Side-chain replacements in a minibinder against a peptidase A2 domain

The target was a peptidase A2 domain-containing protein.

Target sequence: MGFAYVRVTVHGRRGSREFRMLADTGSTYTVLSPESISELGLMETPYSVELTLADKRRIRAALFLAEVEVAGRRGPVLVVQVDTPTPLLGVYALETLGFKVNPKTGELEEISPEGGYLLNV

Starting binder sequence: EGNVWIIENDNYRLEVDEDEKEIRLYDKDGNIIFRFPFDFEVDEDDMEMFKDFLRLMGYHGDFRIYRQ

Predicted starting complex, target first:
Amino acid sequence: MGFAYVRVTVHGRRGSREFRMLADTGSTYTVLSPESISELGLMETPYSVELTLADKRRIRAALFLAEVEVAGRRGPVLVVQVDTPTPLLGVYALETLGFKVNPKTGELEEISPEGGYLLNV
Amino acid sequence: EGNVWIIENDNYRLEVDEDEKEIRLYDKDGNIIFRFPFDFEVDEDDMEMFKDFLRLMGYHGDFRIYRQ
């Protein structure tokens, strides 16, 4: 079982940047590094969340808001600040944009036949 | 008594729904623009942040805020 890399444009107050993110249904939130968040000027919220990392460590991470674009769909996303070499596209982002991960291939698919979570801004 | 915050103007209506834990944006005709899940608690002070976020995404105008 593998996860596909997805091209994601992230828009913030200071600019936009395209990332190759791993679409990861094991992550509630989209994950970006502190450097990336600062570079883009993502909007900091007063909220934070506890995360359990793959090695079982628990950390507390601040939440940021961004707008993202994936395969022609655009929408808001919650981003956690974690110093990691690989950015992740999380479940909340997938839901907002109306995608799911194909469990056999790891690739993104539109939610169909209903398609009720498509966002075209 | 309501649990939905409304941020709206003549063109847009944002609902911050504390019960469903969902933020929904509608255009003036009532069409959904996006749905956005969240899992944190919100209060009145947070509504200014949501107004700023709307403007960042290009949804402009003077917004009034109230609870339903």
């Amino acid at each position: 079982m593998g996860f596909a890399y997805v091209r994601v444009t992230v828009h913030g107050r200071r600019g936009s940047r395209e990332f190759r993110m791993l679409a990861d249904t094991g992550s509630t939130y989209t994950v970006l590094s502190p450097e990336s968040i600062s570079e883009l000027g993502l909007m900091e919220t007063p909220y934070s969340v506890e995360l359990t990392l793959a090695d079982k460590r628990r950390i507390r991470a601040a939440l940021f808001l961004a707008e993202v674009e994936v395969a022609g769909r655009r929408g808001p996303v919650l981003v956690v600040q974690v110093d990691t070499p690989t950015p992740l596209l999380g479940v909340y982002a997938l839901e907002t944009l109306g995608f799911k991960v194909n469990p056999k291939t790891g690739e993104l698919e539109e939610i169909s036949p209903e398609g009720g979570y498509l966002l075209n801004v | 008594e309501g649990n939905v915050w409304i941020i709206e103007n003549d063109n847009y209506r944002l609902e911050v729904d504390e019960d469903e834990k969902e933020i929904r944006l509608y255009d003036k005709d009532g069409n959904i623009i996006f749905r956005f899940p969240f899992d944190f608690e919100v209060d009145e002070d947070d509504m200014e942040m949501f107004k700023d976020f709307l403007r960042l995404m290009g949804y402009h105008g003077d917004f009034r805020i109230y609870r339903q």

All structures and binding effects here are model predictions, and experiments might show otherwise.

1. The first variant combined R35H, in the binder's fourth strand, with E41I, in the following loop. Arg35 had only grazed the target's Thr96, and Glu41 its Tyr47. Predicted binding was essentially unchanged, and the starting design remained the parent. His35 and Ile41 made the same glancing contacts, suggesting that both positions were peripheral.

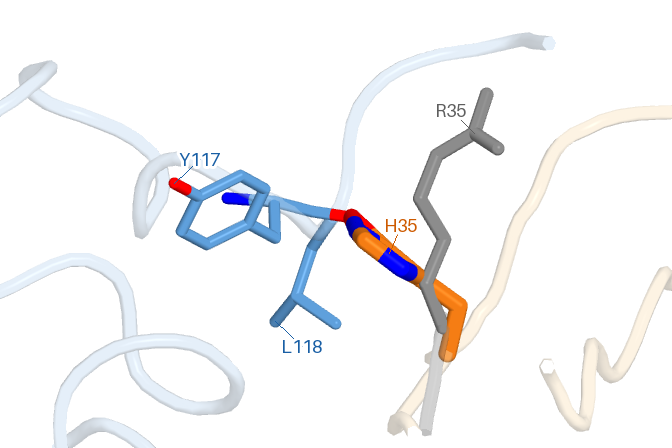
R35H near target Tyr117 and Leu118, with the old side chain in gray, the new one in orange and target residues in blue. Here and below, any dashes link polar atoms that lie close in one sampled model; the text goes by what most predictions agree on, which may be fewer bonds.

2. L56F altered the binder's first helix, where Leu56 had rested against Arg13 in a target loop. The replacement was predicted to strengthen binding greatly, and the variant became the parent. Phe56 kept Arg13 and also reached the target's His11 and Gly12. The broad ring probably covered surface that leucine could not, helped by the absence of a side chain on Gly12.

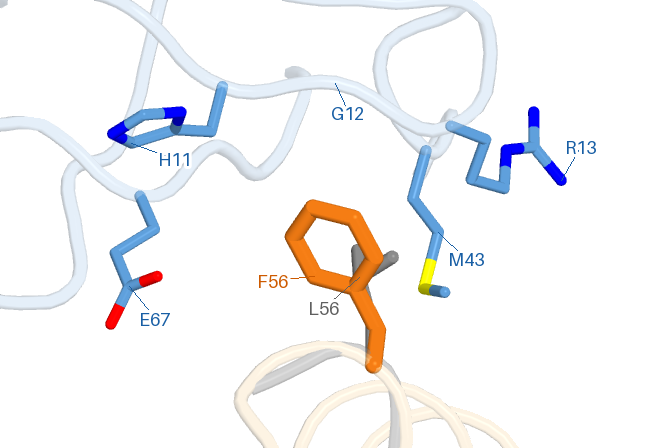
L56F with target His11, Gly12, Arg13, Met43 and Glu67.

3. F36E in the fourth strand was paired with D46Y in the first helix. Phe36 had lain against the target's Leu65, Pro76, Leu78 and Thr96, while Asp46 had touched and hydrogen-bonded to its Tyr47. Predicted binding weakened sharply, and the pair was discarded. The variant could not be placed reliably on the target. A charge in a nonpolar patch or the loss of the aspartate's hydrogen bond could each have been responsible.

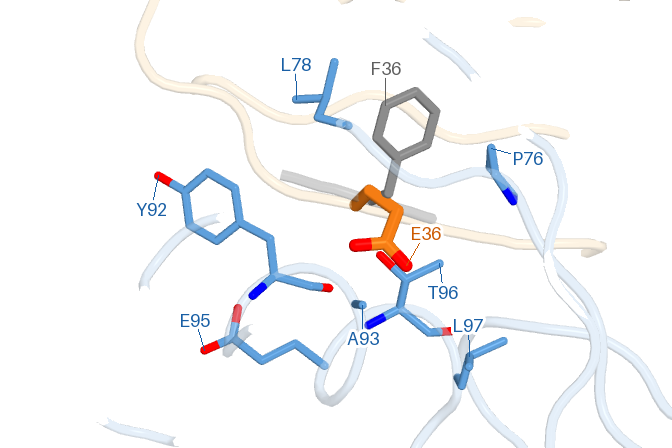
F36E, overlaid on the parent's pose, with target Pro76, Leu78, Tyr92 and Thr96.

4. M49F replaced a methionine in the first helix that had contacted the target's Thr45, Pro46, Tyr47 and Leu65. The model predicted little difference in binding, so the parent stood. Phe49 exchanged Tyr47 for Met43. Nearby, binder Phe56 gained Met43 but lost His11, and binder Phe53 lost Ala66. These gains and losses apparently balanced.

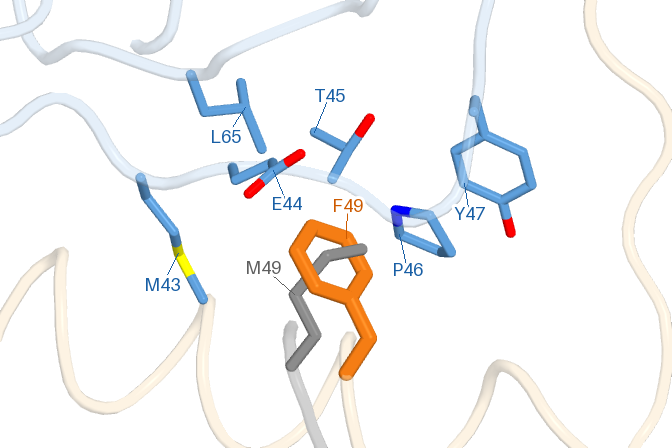
M49F with target Met43, Thr45, Pro46, Tyr47 and Leu65.

5. F53M changed the next turn of that helix, where Phe53 had sat among the target's Met43, Leu65, Ala66 and Pro76. Much weaker binding was predicted, and the variant was set aside. No dependable bound arrangement emerged. In this parent, the interface may have relied on the ring to span a patch that the slimmer methionine could not cover.

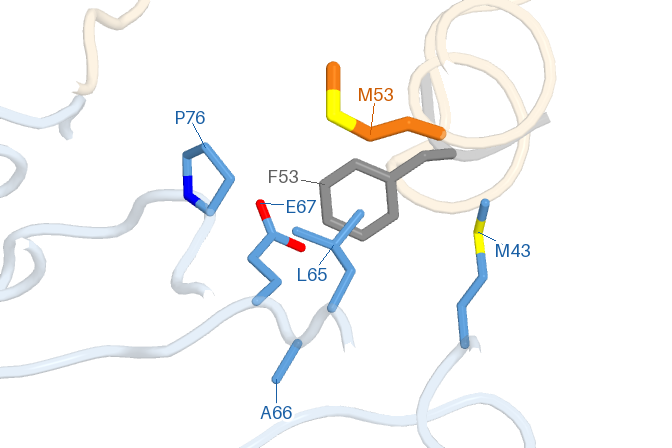
F53M with target Met43, Leu65, Ala66 and Pro76.

6. F34I, in the fourth strand, came with F40Y, in the adjoining loop. Phe34 had touched the target's Pro76, and Phe40 its Tyr47, Leu63 and Leu78. Together they were predicted to weaken binding severely, and neither was kept. The binder's position became uncertain. Isoleucine may have fitted poorly over Pro76, or the tyrosine hydroxyl may have been unwelcome near the leucines; the two effects could not be separated.

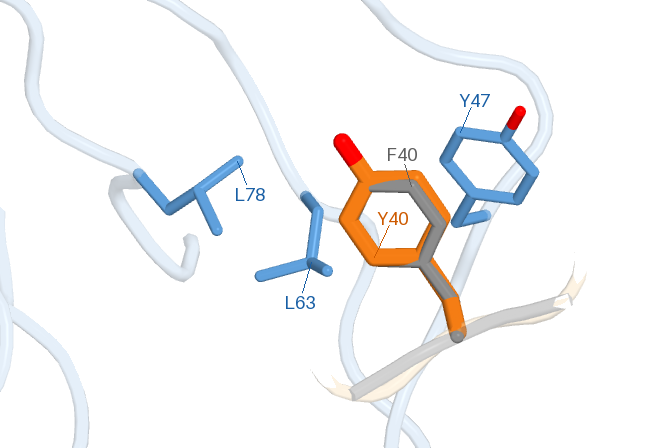
F40Y, overlaid on the parent's pose, with target Tyr47, Leu63 and Leu78.

7. M57Y replaced a methionine in the first helix that had lain against the target's Glu67 and Pro76. Predicted binding fell steeply, and Met57 was retained. Tyr57 hydrogen-bonded to the backbone of the target's His11 and Glu67 and touched both residues and Ala66, but it left Pro76. Binder Met49 also lost Leu65, and binder Phe56 lost His11. The rigid ring may have shifted the helix, at a cost that the new hydrogen bonds did not repay.

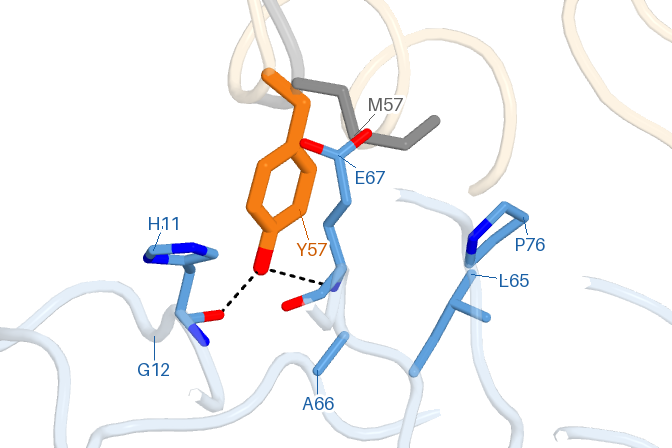
M57Y with target His11, Ala66, Glu67 and Pro76.

8. F36M was combined with M49F. In the parent, Phe36 had contacted the target's Leu65, Pro76, Leu78 and Thr96, and Met49 its Thr45, Pro46, Tyr47 and Leu65. This pair was predicted to strengthen binding, and both replacements were carried forward. Met36 and Phe49 each gave up Leu65 but kept the other partners, and Phe49 added Met43. Binder Phe56 gained Met43, Leu65 and Ala66 while losing His11, and binder Phe53 lost Met43 and Ala66. Since M49F alone had made little difference, the gain probably required F36M, alone or in concert with it. A flexible methionine may have let the neighboring helix settle more favorably.

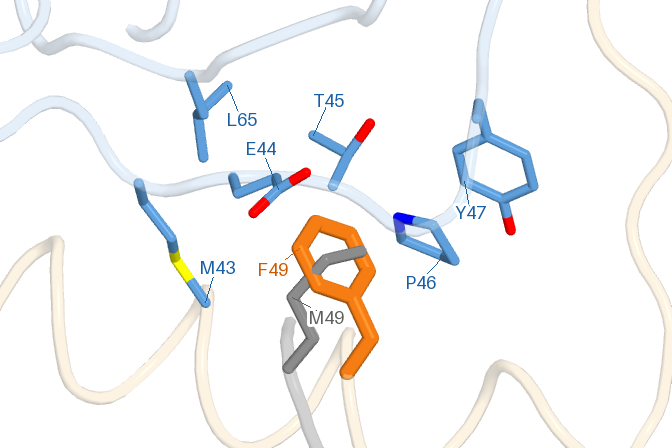
M49F with target Met43, Thr45, Pro46, Tyr47 and Leu65.

9. M36Q put an amide of similar length in place of Met36, which had touched the target's Pro76, Leu78 and Thr96. It was predicted to weaken binding greatly and was dropped. Gln36 kept Leu78 and hydrogen-bonded to Thr96, which also formed a backbone hydrogen bond with binder Arg35. However, Gln36 lost Pro76, binder Phe49 lost Tyr47, and binder Phe56 lost Leu65 and Ala66. Nonpolar contact evidently mattered more here than added hydrogen bonds.

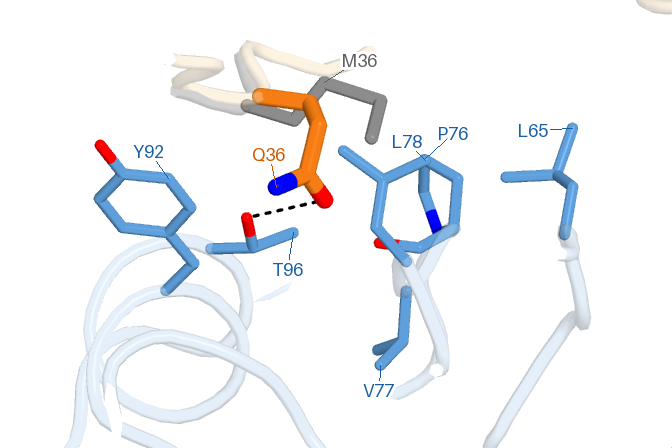
M36Q with target Leu65, Pro76, Leu78 and Thr96.

10. D39P, in the loop after the fourth strand, was paired with F53M. Asp39 had hydrogen-bonded to the target's Tyr29, and Phe53 now touched its Leu65 and Pro76. Stronger binding was predicted, and this variant became the parent. Pro39 lay against the target's Tyr92, while Met53 kept only Leu65. Binder Phe38 gained Tyr47 and Leu78, and binder Phe40 gained Tyr29. Proline restricts the backbone and may have held the loop with its rings toward the target. F53M had been costly in variant 5, so its effect seemed to depend on context, whether the new proline or the earlier changes at 36 and 49. Neither replacement was tested alone on this parent.

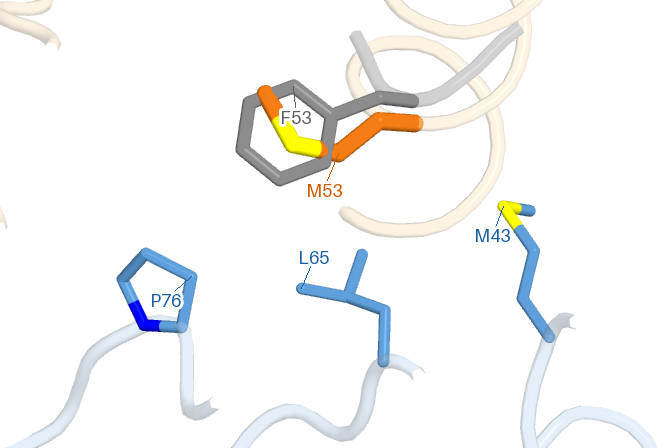
F53M with target Met43, Leu65 and Pro76.

11. E20K and K28A changed two binder loop residues, neither of which had touched the target consistently. Predicted binding stayed about level, and the parent was kept. Lys20 and Ala28 likewise stayed clear of the target, which probably explained why the altered charges mattered so little.

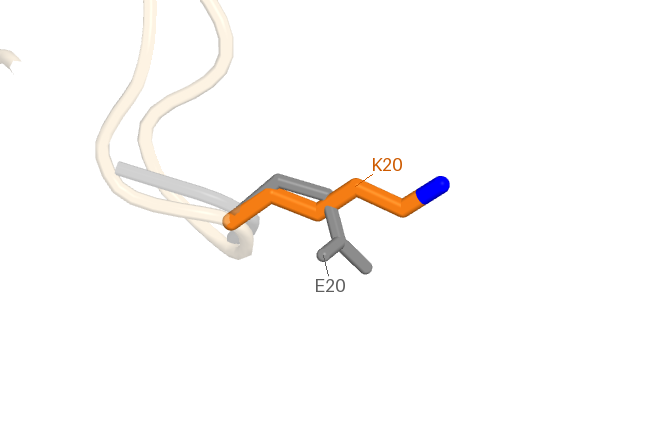
E20K, with no target residue near enough to be shown.

12. M36N was introduced with M53Y. Met36 had contacted the target's Pro76, Leu78 and Thr96, and Met53 its Leu65. A large loss of binding was predicted, and both methionines were retained. The model found no convincing placement for this variant. A short, polar asparagine probably suited position 36 poorly, as glutamine had, although the bulk or hydroxyl of Tyr53 could also have contributed.

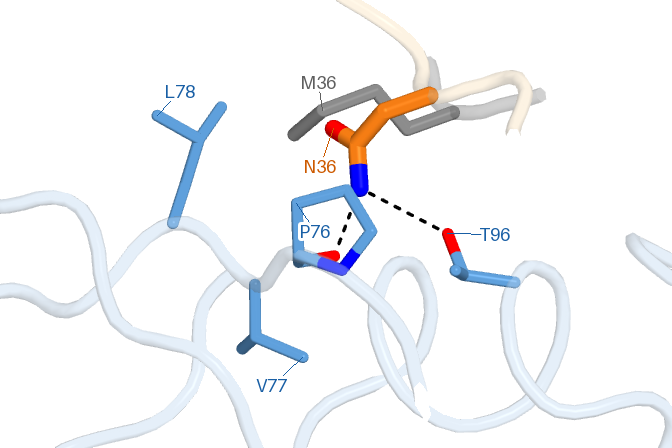
M36N with target Pro76, Val77, Leu78 and Thr96.

13. V4T, in the binder's first strand, accompanied the loop replacement K28A. Neither Val4 nor Lys28 had a persistent partner on the target. The pair left predicted binding much as it was and was not adopted. Both new residues remained outside the interface, and a contact gained between binder Phe40 and target Leu78 brought no evident benefit.

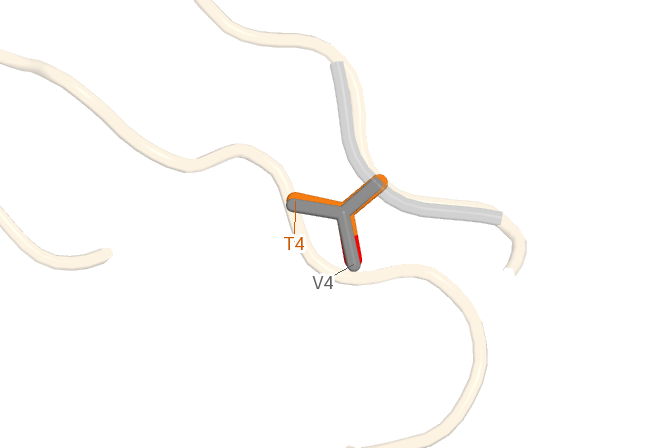
V4T, with no target residue close enough to draw.

14. D62V removed a negative charge from a binder loop position that had no regular contact with the target. No appreciable change in binding was predicted, and the parent stood. Val62 found no partner either, so its nonpolar surface presumably had nothing on the target to cover.

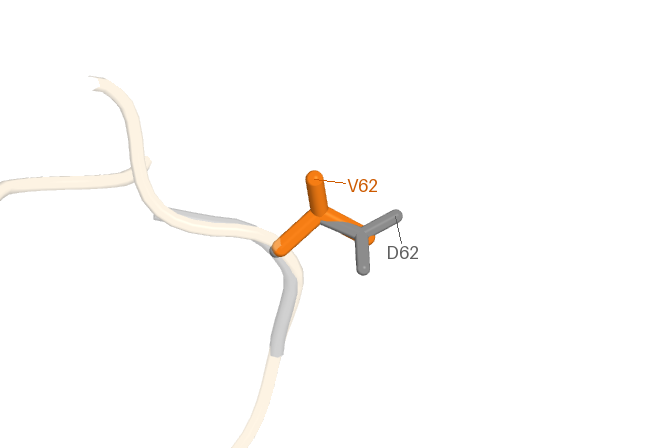
D62V, with no target residue in close range.

15. K28A was tested alone, shortening a binder loop lysine that had not engaged the target. Predicted binding matched the parent's closely, and Lys28 stayed. Ala28 also made no lasting contact, in keeping with both earlier variants that contained it.

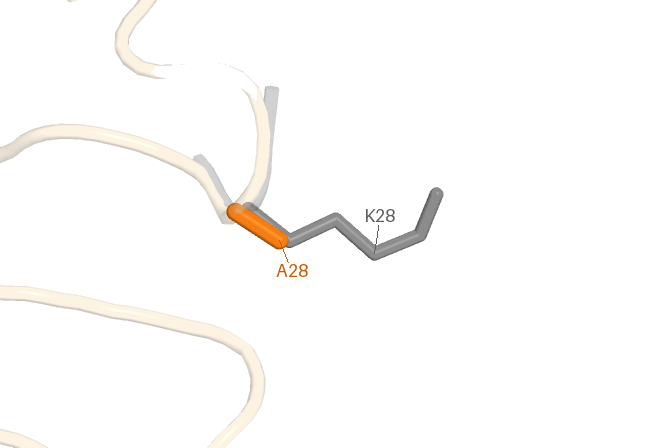
K28A, with no target residue near enough to appear.

16. Y26F removed the hydroxyl from a tyrosine in the binder's third strand that had lain outside the interface. The replacement was neutral for predicted binding and was not taken up. Phe26 remained apart from the target, and the hydroxyl appeared dispensable.

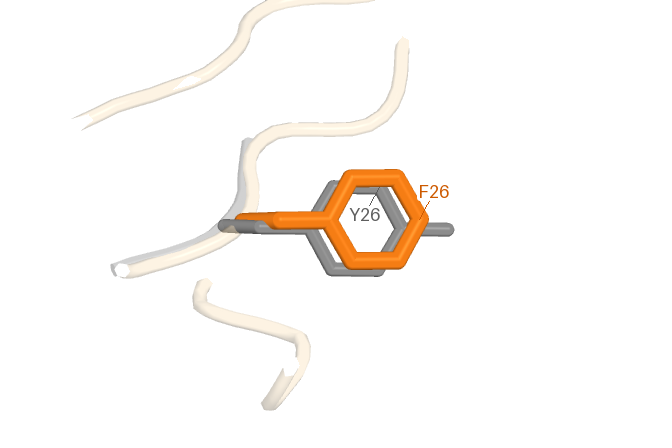
Y26F, with no target residue nearby to show.

17. K28A was paired with E48D in the first helix. Neither Lys28 nor Glu48 had made sustained contact with the target. Binding was predicted to be about the same, leaving the parent in place. The new residues formed no stable contacts either; although Asp48 adjoined binder Phe49, its side chain probably faced away from the target.

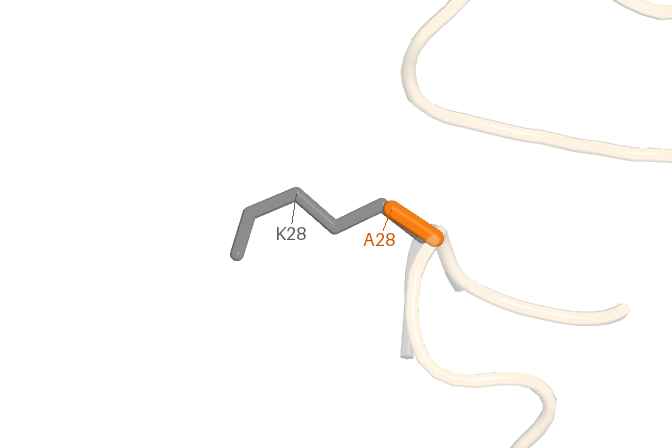
K28A, with no target residue within drawing range.

The best design overall was variant 10, which carried F36M, D39P, M49F, F53M and L56F. Its interface was modelled with confidence, and it was predicted to bind much more strongly than the starting design.

Final binder sequence: EGNVWIIENDNYRLEVDEDEKEIRLYDKDGNIIFRMPFPFEVDEDDMEFFKDMLRFMGYHGDFRIYRQ

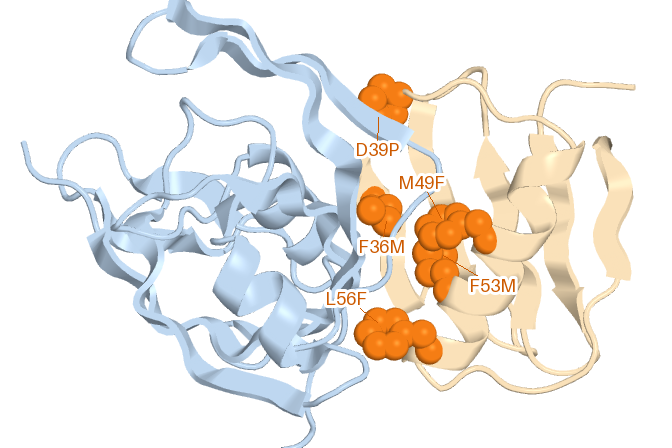
The whole final complex, with the target in pale blue, the binder in pale orange and the side chains that differ from the start as orange spheres.

The predictions favored a largely nonpolar binding face built from a strand, a loop and a helix. In the binder's strand, Ile33 and Phe34 met the target's Tyr117, Phe34 also covered Pro76, and Pro37 touched Tyr92 and Glu95. Position 36, against the target's Pro76, Leu78 and Thr96, called for a hydrophobic side chain, with methionine in the best design. In the loop, Pro39 lay against the target's Tyr92, flanked by phenylalanines at 38 and 40 that together covered its Tyr29, Tyr47, Val49, Leu63 and Leu78.

Along the binder's helix, Asp46 supplied a hydrogen bond to the target's Tyr47, and Asp52 touched its Met43. Position 49 accepted methionine or phenylalanine. Position 53 was served by a nonpolar side chain over the target's Leu65, with methionine succeeding only alongside other replacements. Phenylalanine at 56, beside the target's Gly12, Arg13 and Met43, gave the clearest predicted gain from a single replacement, and position 57 favored methionine over tyrosine against the target's Glu67 and Pro76.

The predictions argued against polar or charged residues at 36 and against trading nonpolar contact there or at 57 for hydrogen bonds. F34I, F40Y, D46Y and M53Y also warranted caution, although each fared badly only as part of a pair. The replacements tried at the rim of the interface or away from it offered no predicted advantage.